# Nanobody substitutions against a clostridial short-chain dehydrogenase

Target, a short-chain dehydrogenase from Clostridia: MSKFEFGIIENFENDKWYSKYEPEKYNCVSVNDDTIDKIMEGYHDELAKIKTYFQTKSQEGRGIDYAGVTLIPPESLEGFLAVIKKANERLKDKELEDLVKKINEAKACGKHIICYGL

Starting nanobody, numbered sequentially like the target: QVQLVESGGGSVQAGGSLRLSCAASGRTDSILFMAWFRQAPGKERENVAVIKSSTGFTYYAESVKGRFTISRDNAKNTVYLQMNSLKPEDTAVYYCAAKAYVETSTGETVLVEYWGQGTQVTVSS

In silico complex, binder last:
């Protein structure tokens, strides 16, 4: 099953390229790609308002890179959380519940989330 | 194994259009999705567009949304990228990519990436 993976970067390095596939390092939780597709179809406009970075802090982006690495900075976590929680009111998905917990953990500690797309 | 061959790159003035093609061959029935990536000088590769084989779901990077269209011809196992309203910032080598399930000799199923050779797109002002 293909999946997106979301983890926490404990010690964010401003000049680092987060290009390596190493989800164990960030204690990632997984969300099935079909679930992510539903969120992107239903909440694309909301996701597009969320400031993110693709692979490194110098590559500004918005929302989630479907097939790449996205870094979600602490200032964007409240907005990201709101989208996930709103989507899960309908979807009632256990993997999204686990993602909410991961987002709250990162938010409480002021950390970045790393997202591996497909 | 899956093989990917891109074509359609070239030079165009800003505001112009190009259509890239990516022909897939081999074990194409195992492909989960096909995608276009691009790499500009001095930058890492970035995803441009995705099309899923099973559902036809499409995704576009914000920088190209509304200007680029990914599509698929199932009969030809070919994916296209129609690029309209091109900007100098779109100058890059464009790569076709596919992710496919492959069964190992032990019976395990793994997800493998396949890449084309790349095709140059140059947009002059």
């Amino acid at each position: 099953m293909s999946k997106f993976e979301f983890g926490i970067i404990e010690n964010f390095e401003n000049d680092k390229w987060y290009s390596k596939y190493e989800p164990e390092k960030y204690n990632c939780v997984s969300v099935n790609d079909d679930t992510i597709d539903k969120i992107m179809e239903g909440y694309h406009d909301e996701l597009a308002k969320i400031k993110t970075y693709f692979q490194t802090k110098s590559q500004e982006g918005r929302g989630i890179d479907y097939a790449g690495v996205t870094l979600i900075p602490p200032e964007s976590l409240e907005g990201f959380l709101a989208v996930i929680k709103k989507a899960n009111e309908r979807l009632k998905d256990k993997e999204l519940e686990d993602l909410v917990k991961k987002i709250n953990e990162a938010k409480a500690c002021g950390k970045h989330i790393i997202c591996y797309g497909l | 194994q899956v093989q990917l061959v891109e074509s359609g790159g070239g030079s165009v003035q800003a505001g112009g259009s190009l259509r890239l093609s990516c022909a897939a061959s081999g074990r194409t029935d195992s492909i989960l999705f096909m995608a276009w990536f691009r790499q500009a000088p001095g930058k890492e590769r970035e995803n441009v567009a995705v099309i899923k084989s099973s559902t036809g779901f499409t995704y576009y990077a914000e920088s190209v949304k509304g200007r680029f269209t990914i599509s698929r011809d199932n009969a030809k196992n070919t994916v296209y990228l129609q690029m309209n309203s091109l900007k100098p910032e779109d100058t890059a080598v464009y790569y076709c990519a596919a992710k496919a399930y492959v069964e190992t000799s032990t019976g395990e199923t793994v997800l493998v990436e396949y890449w084309g050779q790349g095709t140059q797109v140059t947009v002059s002002s």

All structures and outcomes here are computed predictions, untested by experiment.

## Candidate 1

Problem: The starting nanobody is the first reference. Its F33, in CDR1, rests against target L118. Its Y59, in CDR2, contacts target M40, D65 and Y66 and hydrogen-bonds to the backbone of I64 and Y66. What follows from F to R at position 33 and Y to L at position 59?

Solution: Computed binding goes down sharply, and no reliable pose emerges. Losing two aromatic rings probably removes useful packing, though either substitution could be responsible.

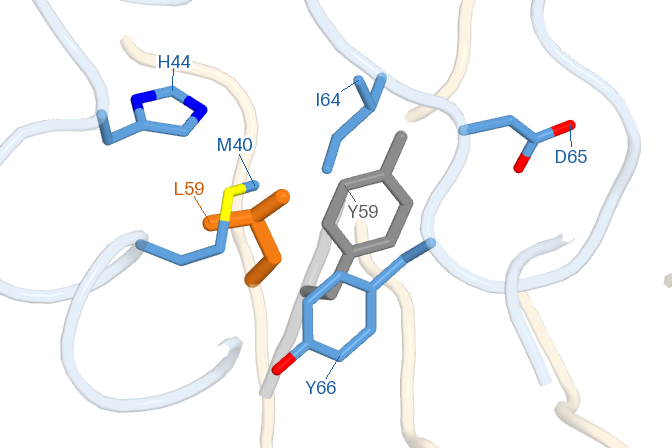
Y to L at position 59 near target M40, H44, I64, D65 and Y66, with the old side chain gray, the new one orange and target residues blue. The close-ups each come from a single predicted structure, whose polar contacts are dashed; the text counts only contacts that most of the models share.

## Candidate 2

Problem: Binder L32, in CDR1, grazes target S2 and D33, while Y59 bonds to the target backbone. How do L to I at position 32 and Y to F at position 59 fare?

Solution: The prediction is about level, so the reference stays. Binder I32 grazes S2, and F59 packs against M40 and Y66 without hydrogen bonds. Binder Y101 gains a bond to the backbone of target M1, while framework F37 loses contact with target A67. The ring at 59 may matter more than its hydroxyl.

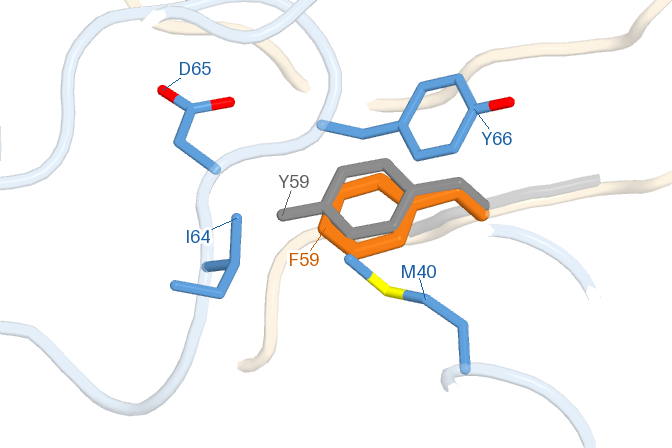
Y to F at position 59, with target M40, I64, D65 and Y66.

## Candidate 3

Problem: Binder F57, in CDR2, lies against target D37, E41 and Y66. Binder Y101, in CDR3, only brushes target M1 and S2. What do F to S at position 57 and Y to M at position 101 do?

Solution: This candidate comes out far behind in the prediction, with no dependable placement. Serine cannot cover the surface a phenyl ring does, making position 57 the likelier cause.

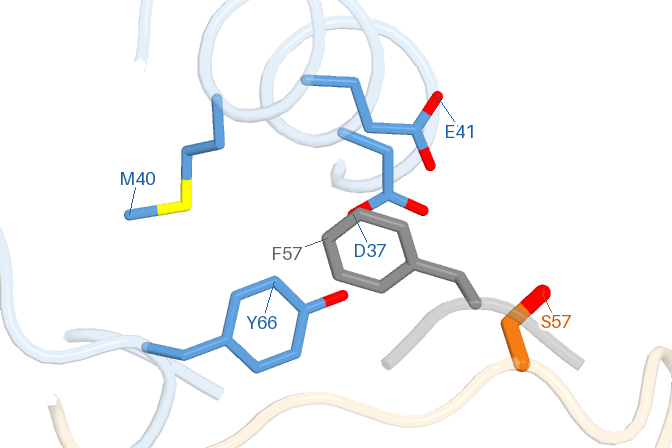
F to S at position 57, with target D37, M40, E41 and Y66.

## Candidate 4

Problem: Binder L32 lightly touches target S2 and D33, and T58, in CDR2, has no steady target contact. What happens with L to A at position 32 and T to L at position 58?

Solution: The candidate is expected to be a weaker binder, and its pose is uncertain. The sparse original contacts do not explain the loss.

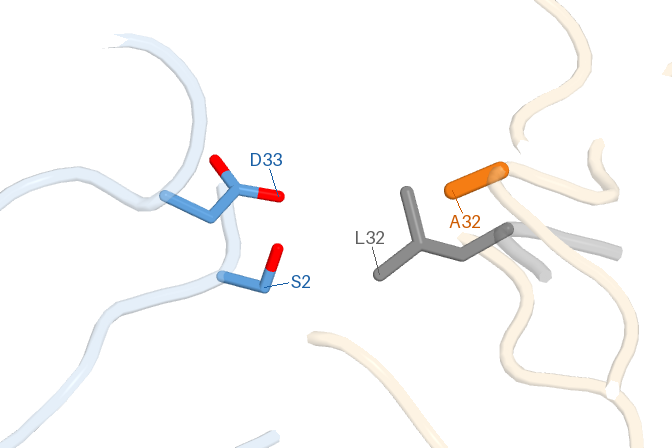
L to A at position 32, with target S2 and D33.

## Candidate 5

Problem: Binder V50, in CDR2, sits against target Y66, and L32 skims S2 and D33. How does the reference compare with a candidate carrying L to H at position 32 and V to F at position 50?

Solution: Computed binding goes down, leaving no trustworthy pose. Phenylalanine may crowd Y66 where the compact valine fits, although histidine could also contribute.

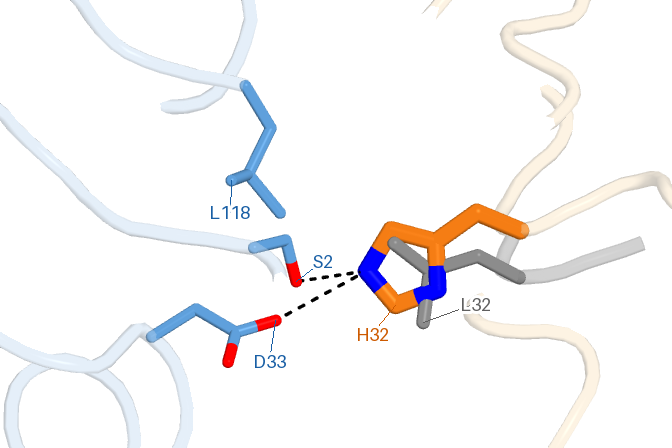
L to H at position 32, with target S2, D33 and L118.

## Candidate 6

Problem: Binder K52, in CDR2, forms salt bridges with target D33, D34 and D37, while Y101 brushes M1 and S2. What is the effect of K to R at position 52 with Y to L at position 101?

Solution: A much weaker binder is expected, and the pose is unresolved. Arginine keeps the positive charge, but its broad, flat tip may fit the three aspartates less well than lysine's compact amine. The leucine's share is unknown.

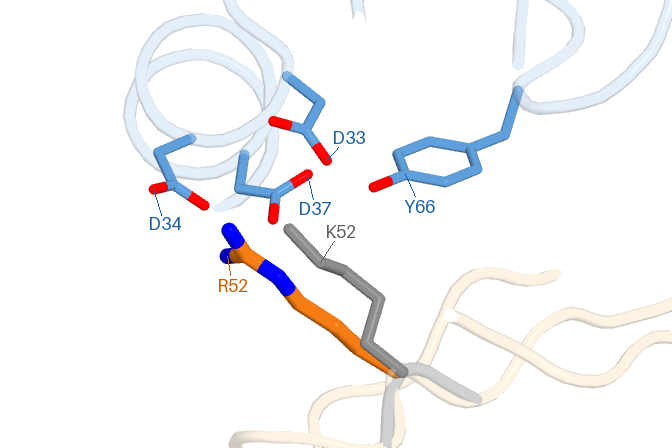
K to R at position 52, overlaid on the reference pose, with target D33, D34, D37 and Y66.

## Candidate 7

Problem: Binder K52 pairs with the target's aspartate cluster, and F57 covers target D37, E41 and Y66. Where do K to M at position 52 and E in place of F at position 57 leave the design?

Solution: It falls far behind in the prediction, without a convincing pose. Methionine cannot form salt bridges, and glutamate brings negative charge toward an acidic helical surface. Both plausibly hurt.

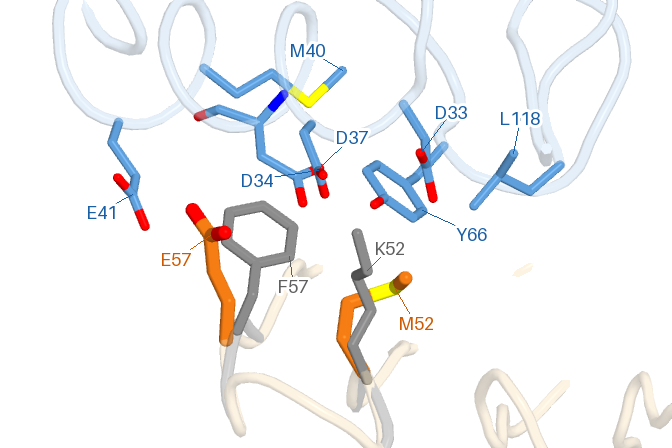
K to M at position 52 and F to E at position 57, overlaid on the reference pose, with target D33, D34, D37, M40, E41, Y66 and L118.

## Candidate 8

Problem: In the binder's CDR3, Y101 grazes target M1 and S2, and L111 grazes S2. What comes of Y to W at position 101 and L to P at position 111?

Solution: Computed binding is essentially unchanged, and the reference stays. Binder W101 packs against M1, while P111 makes no steady contact. Binder F37 loses target A67, and Y59 loses its bond to the Y66 backbone. Small gains and losses may cancel.

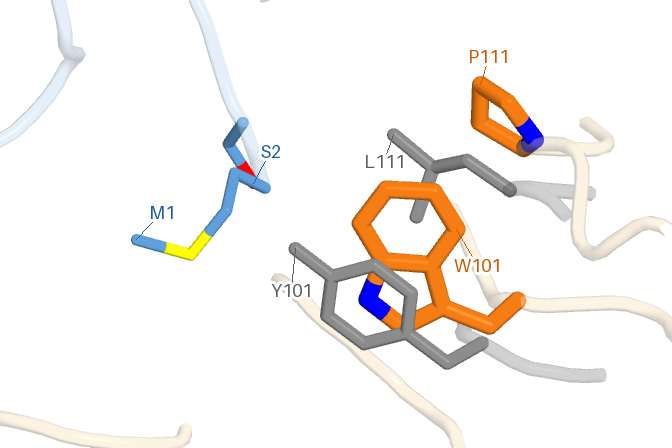
Y to W at position 101 and L to P at position 111, with target M1 and S2.

## Candidate 9

Problem: Binder L32 makes glancing contact with target S2 and D33, as Y101 does with M1 and S2. How do L to Y at position 32 and Y to R at position 101 perform?

Solution: Computed binding goes up sharply, and this candidate becomes the reference. Binder Y32 packs against S2 and D33 and hydrogen-bonds to D33, while Y59 loses its bond to the Y66 backbone. R101 only skims S2, though its charge may suit the acidic target from a distance. Neither substitution can be credited alone.

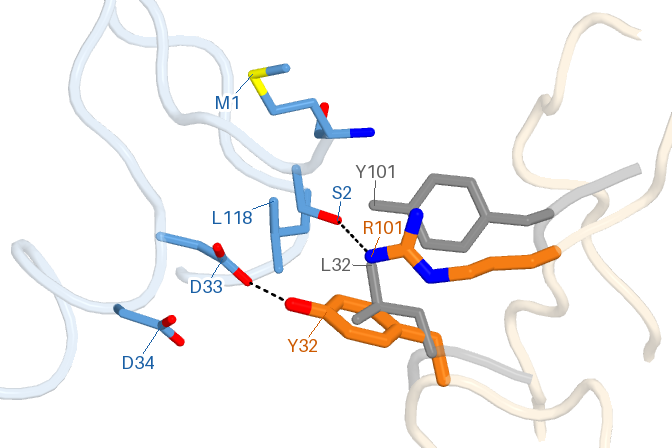
L to Y at position 32 and Y to R at position 101, with target M1, S2, D33, D34 and L118.

## Candidate 10

Problem: Binder Y32 now contacts target S2 and bonds to D33, and F33 rests against target L118. What results from Y to L at position 32 and F to Y at position 33?

Solution: The candidate comes out ahead in the prediction and becomes the reference, carrying R101 along. The restored L32 packs against S2 but has no bond to D33, so that bond appears dispensable. Binder Y33 keeps the packing on L118 and adds a hydrogen bond to its backbone, a likely source of the gain.

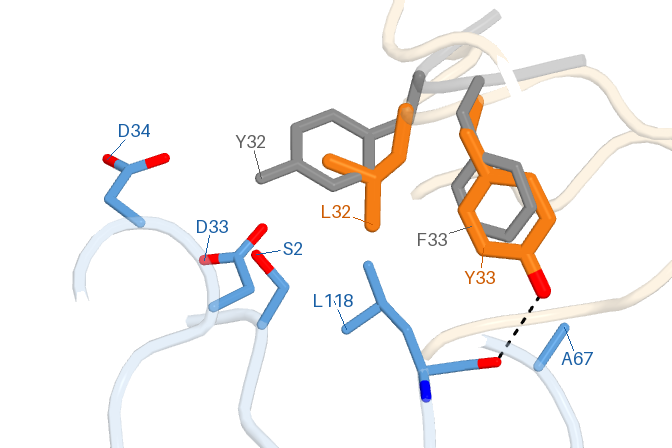
Y to L at position 32 and F to Y at position 33, with target S2, D33, D34, A67 and L118.

## Candidate 11

Problem: Binder Y33 packs against and bonds to target L118, which K99, in CDR3, now only brushes. What do Y to K at position 33 and K to I at position 99 do?

Solution: Predicted binding drops steeply, and no reliable pose remains. A flexible lysine probably cannot replace a ring that both covers L118 and positions a hydroxyl. Isoleucine may add to the loss.

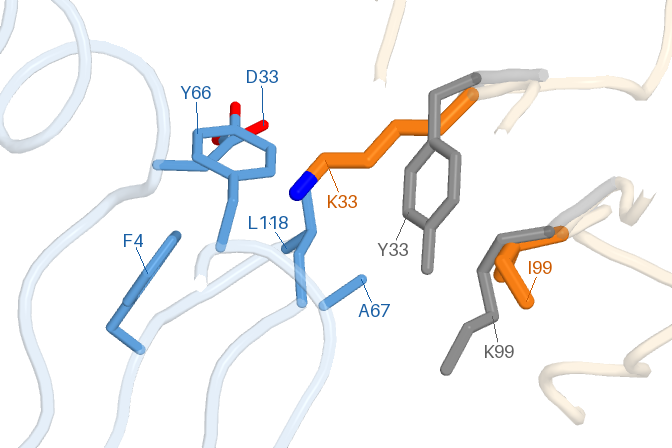
Y to K at position 33 and K to I at position 99, overlaid on the reference pose, with target F4, D33, Y66, A67 and L118.

## Candidate 12

Problem: Binder F57 spans target D37, M40, E41 and Y66. Binder Y59 contacts D65 and Y66 and bonds to the I64 backbone. How do F to D at position 57 and Y to W at position 59 fare?

Solution: This is expected to be a much weaker binder, with no settled placement. Aspartate gives up ring packing and may repel D37 and E41, while tryptophan may be too bulky for the neighboring loop.

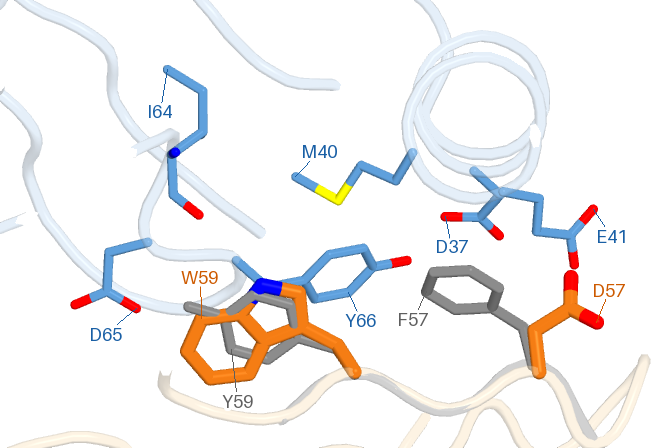
F to D at position 57 and Y to W at position 59, overlaid on the reference pose, with target D37, M40, E41, I64, D65 and Y66.

## Candidate 13

Problem: Binder L32 lies against target S2, and Y33 touches L118 and bonds to its backbone. What follows from L to I at position 32 and Y to F at position 33?

Solution: Computed binding goes down a long way. Binder I32 only grazes S2. F33 still packs against L118, now joined by binder K99, but the hydrogen bond is gone. Since isoleucine appears tolerated in candidate 2, the missing hydroxyl is the likelier cause, though it is not tested alone.

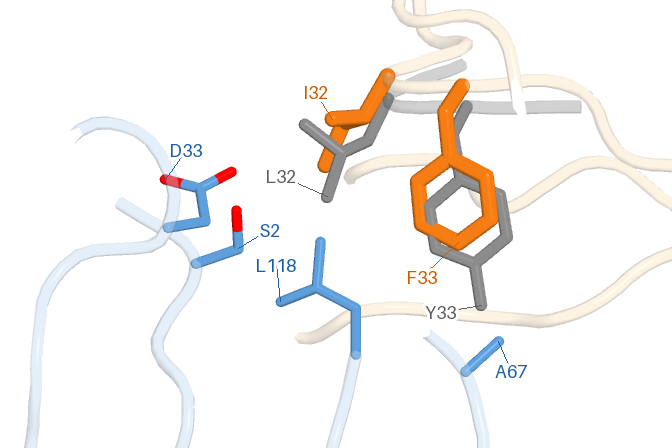
L to I at position 32 and Y to F at position 33, with target S2, D33, A67 and L118.

## Candidate 14

Problem: Binder K52 bridges target D33, D34 and D37, and F57 covers D37, M40, E41 and Y66. What happens with K to H at position 52 and F to I at position 57?

Solution: The prediction puts this candidate far behind, with an uncertain pose. Histidine is shorter than lysine and mostly neutral, so it probably cannot sustain the salt bridges. Isoleucine is hydrophobic but lacks the ring's flat face.

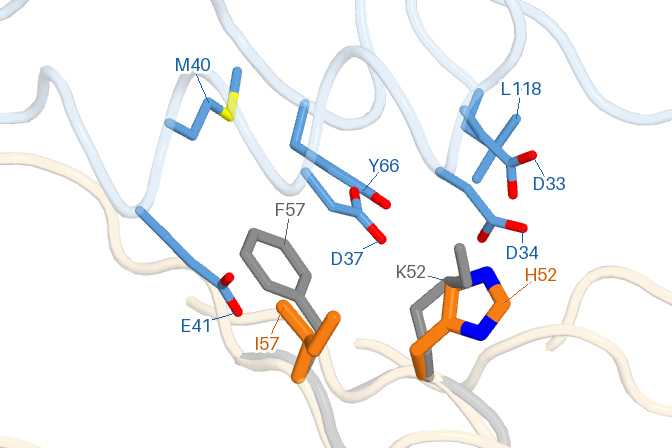
K to H at position 52 and F to I at position 57, overlaid on the reference pose, with target D33, D34, D37, M40, E41, Y66 and L118.

## Candidate 15

Problem: Binder L32 rests against target S2, and V50 against target Y66. What is the effect of L to R at position 32 and V to L at position 50?

Solution: A much weaker binder is expected, so the reference stays. Binder R32 merely brushes S2 and D33, forming no salt bridge, and L50 still packs against Y66. The contacts explain little, though a larger residue at 50 also accompanies the loss in candidate 5.

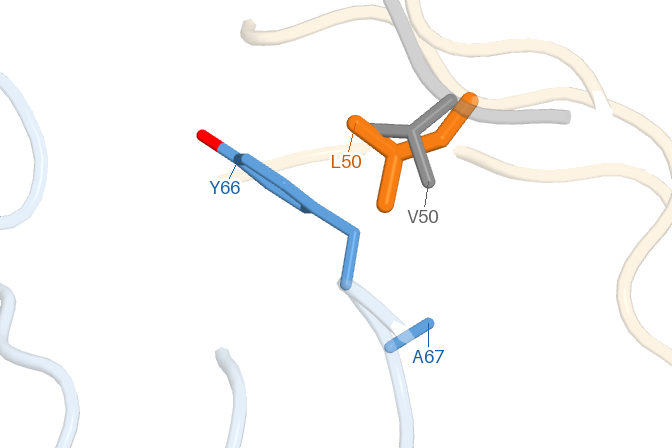
V to L at position 50, with target Y66 and A67.

## What the predictions favor

The best design is candidate 10: QVQLVESGGGSVQAGGSLRLSCAASGRTDSILYMAWFRQAPGKERENVAVIKSSTGFTYYAESVKGRFTISRDNAKNTVYLQMNSLKPEDTAVYYCAAKARVETSTGETVLVEYWGQGTQVTVSS

It differs from the start by F to Y at position 33 and Y to R at position 101. It comes out far ahead of the start in the prediction, with a moderately confident interface.

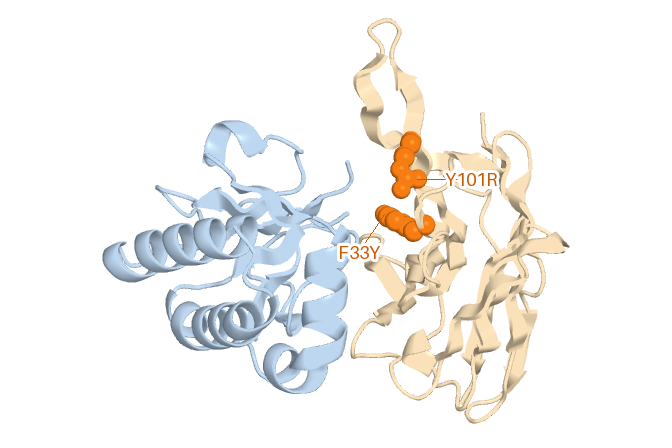
The final complex, with the target pale blue, the binder pale orange and side chains that differ from the start as orange spheres.

The predictions favor lysine at binder position 52, facing target D33, D34 and D37, and phenylalanine at 57, covering D37, M40, E41 and Y66. Against the target loop around Y66, they favor a compact valine at 50 and tyrosine at 59, where phenylalanine also seems tolerated. Tyrosine at 33 supplies both packing and a backbone hydrogen bond to target L118.

At the edge, binder L32 meets target S2, while framework E44 and N47 touch target W17 and A67. Arginine at 101 is present in both improved designs, although its contacts do not reveal why.

Because every candidate pairs two substitutions, advice on single positions is an inference. The predictions argue against replacing K52, even with arginine, enlarging V50, removing the rings at 33, 57 or 59, dropping the hydroxyl at 33, or placing an acidic residue at 57.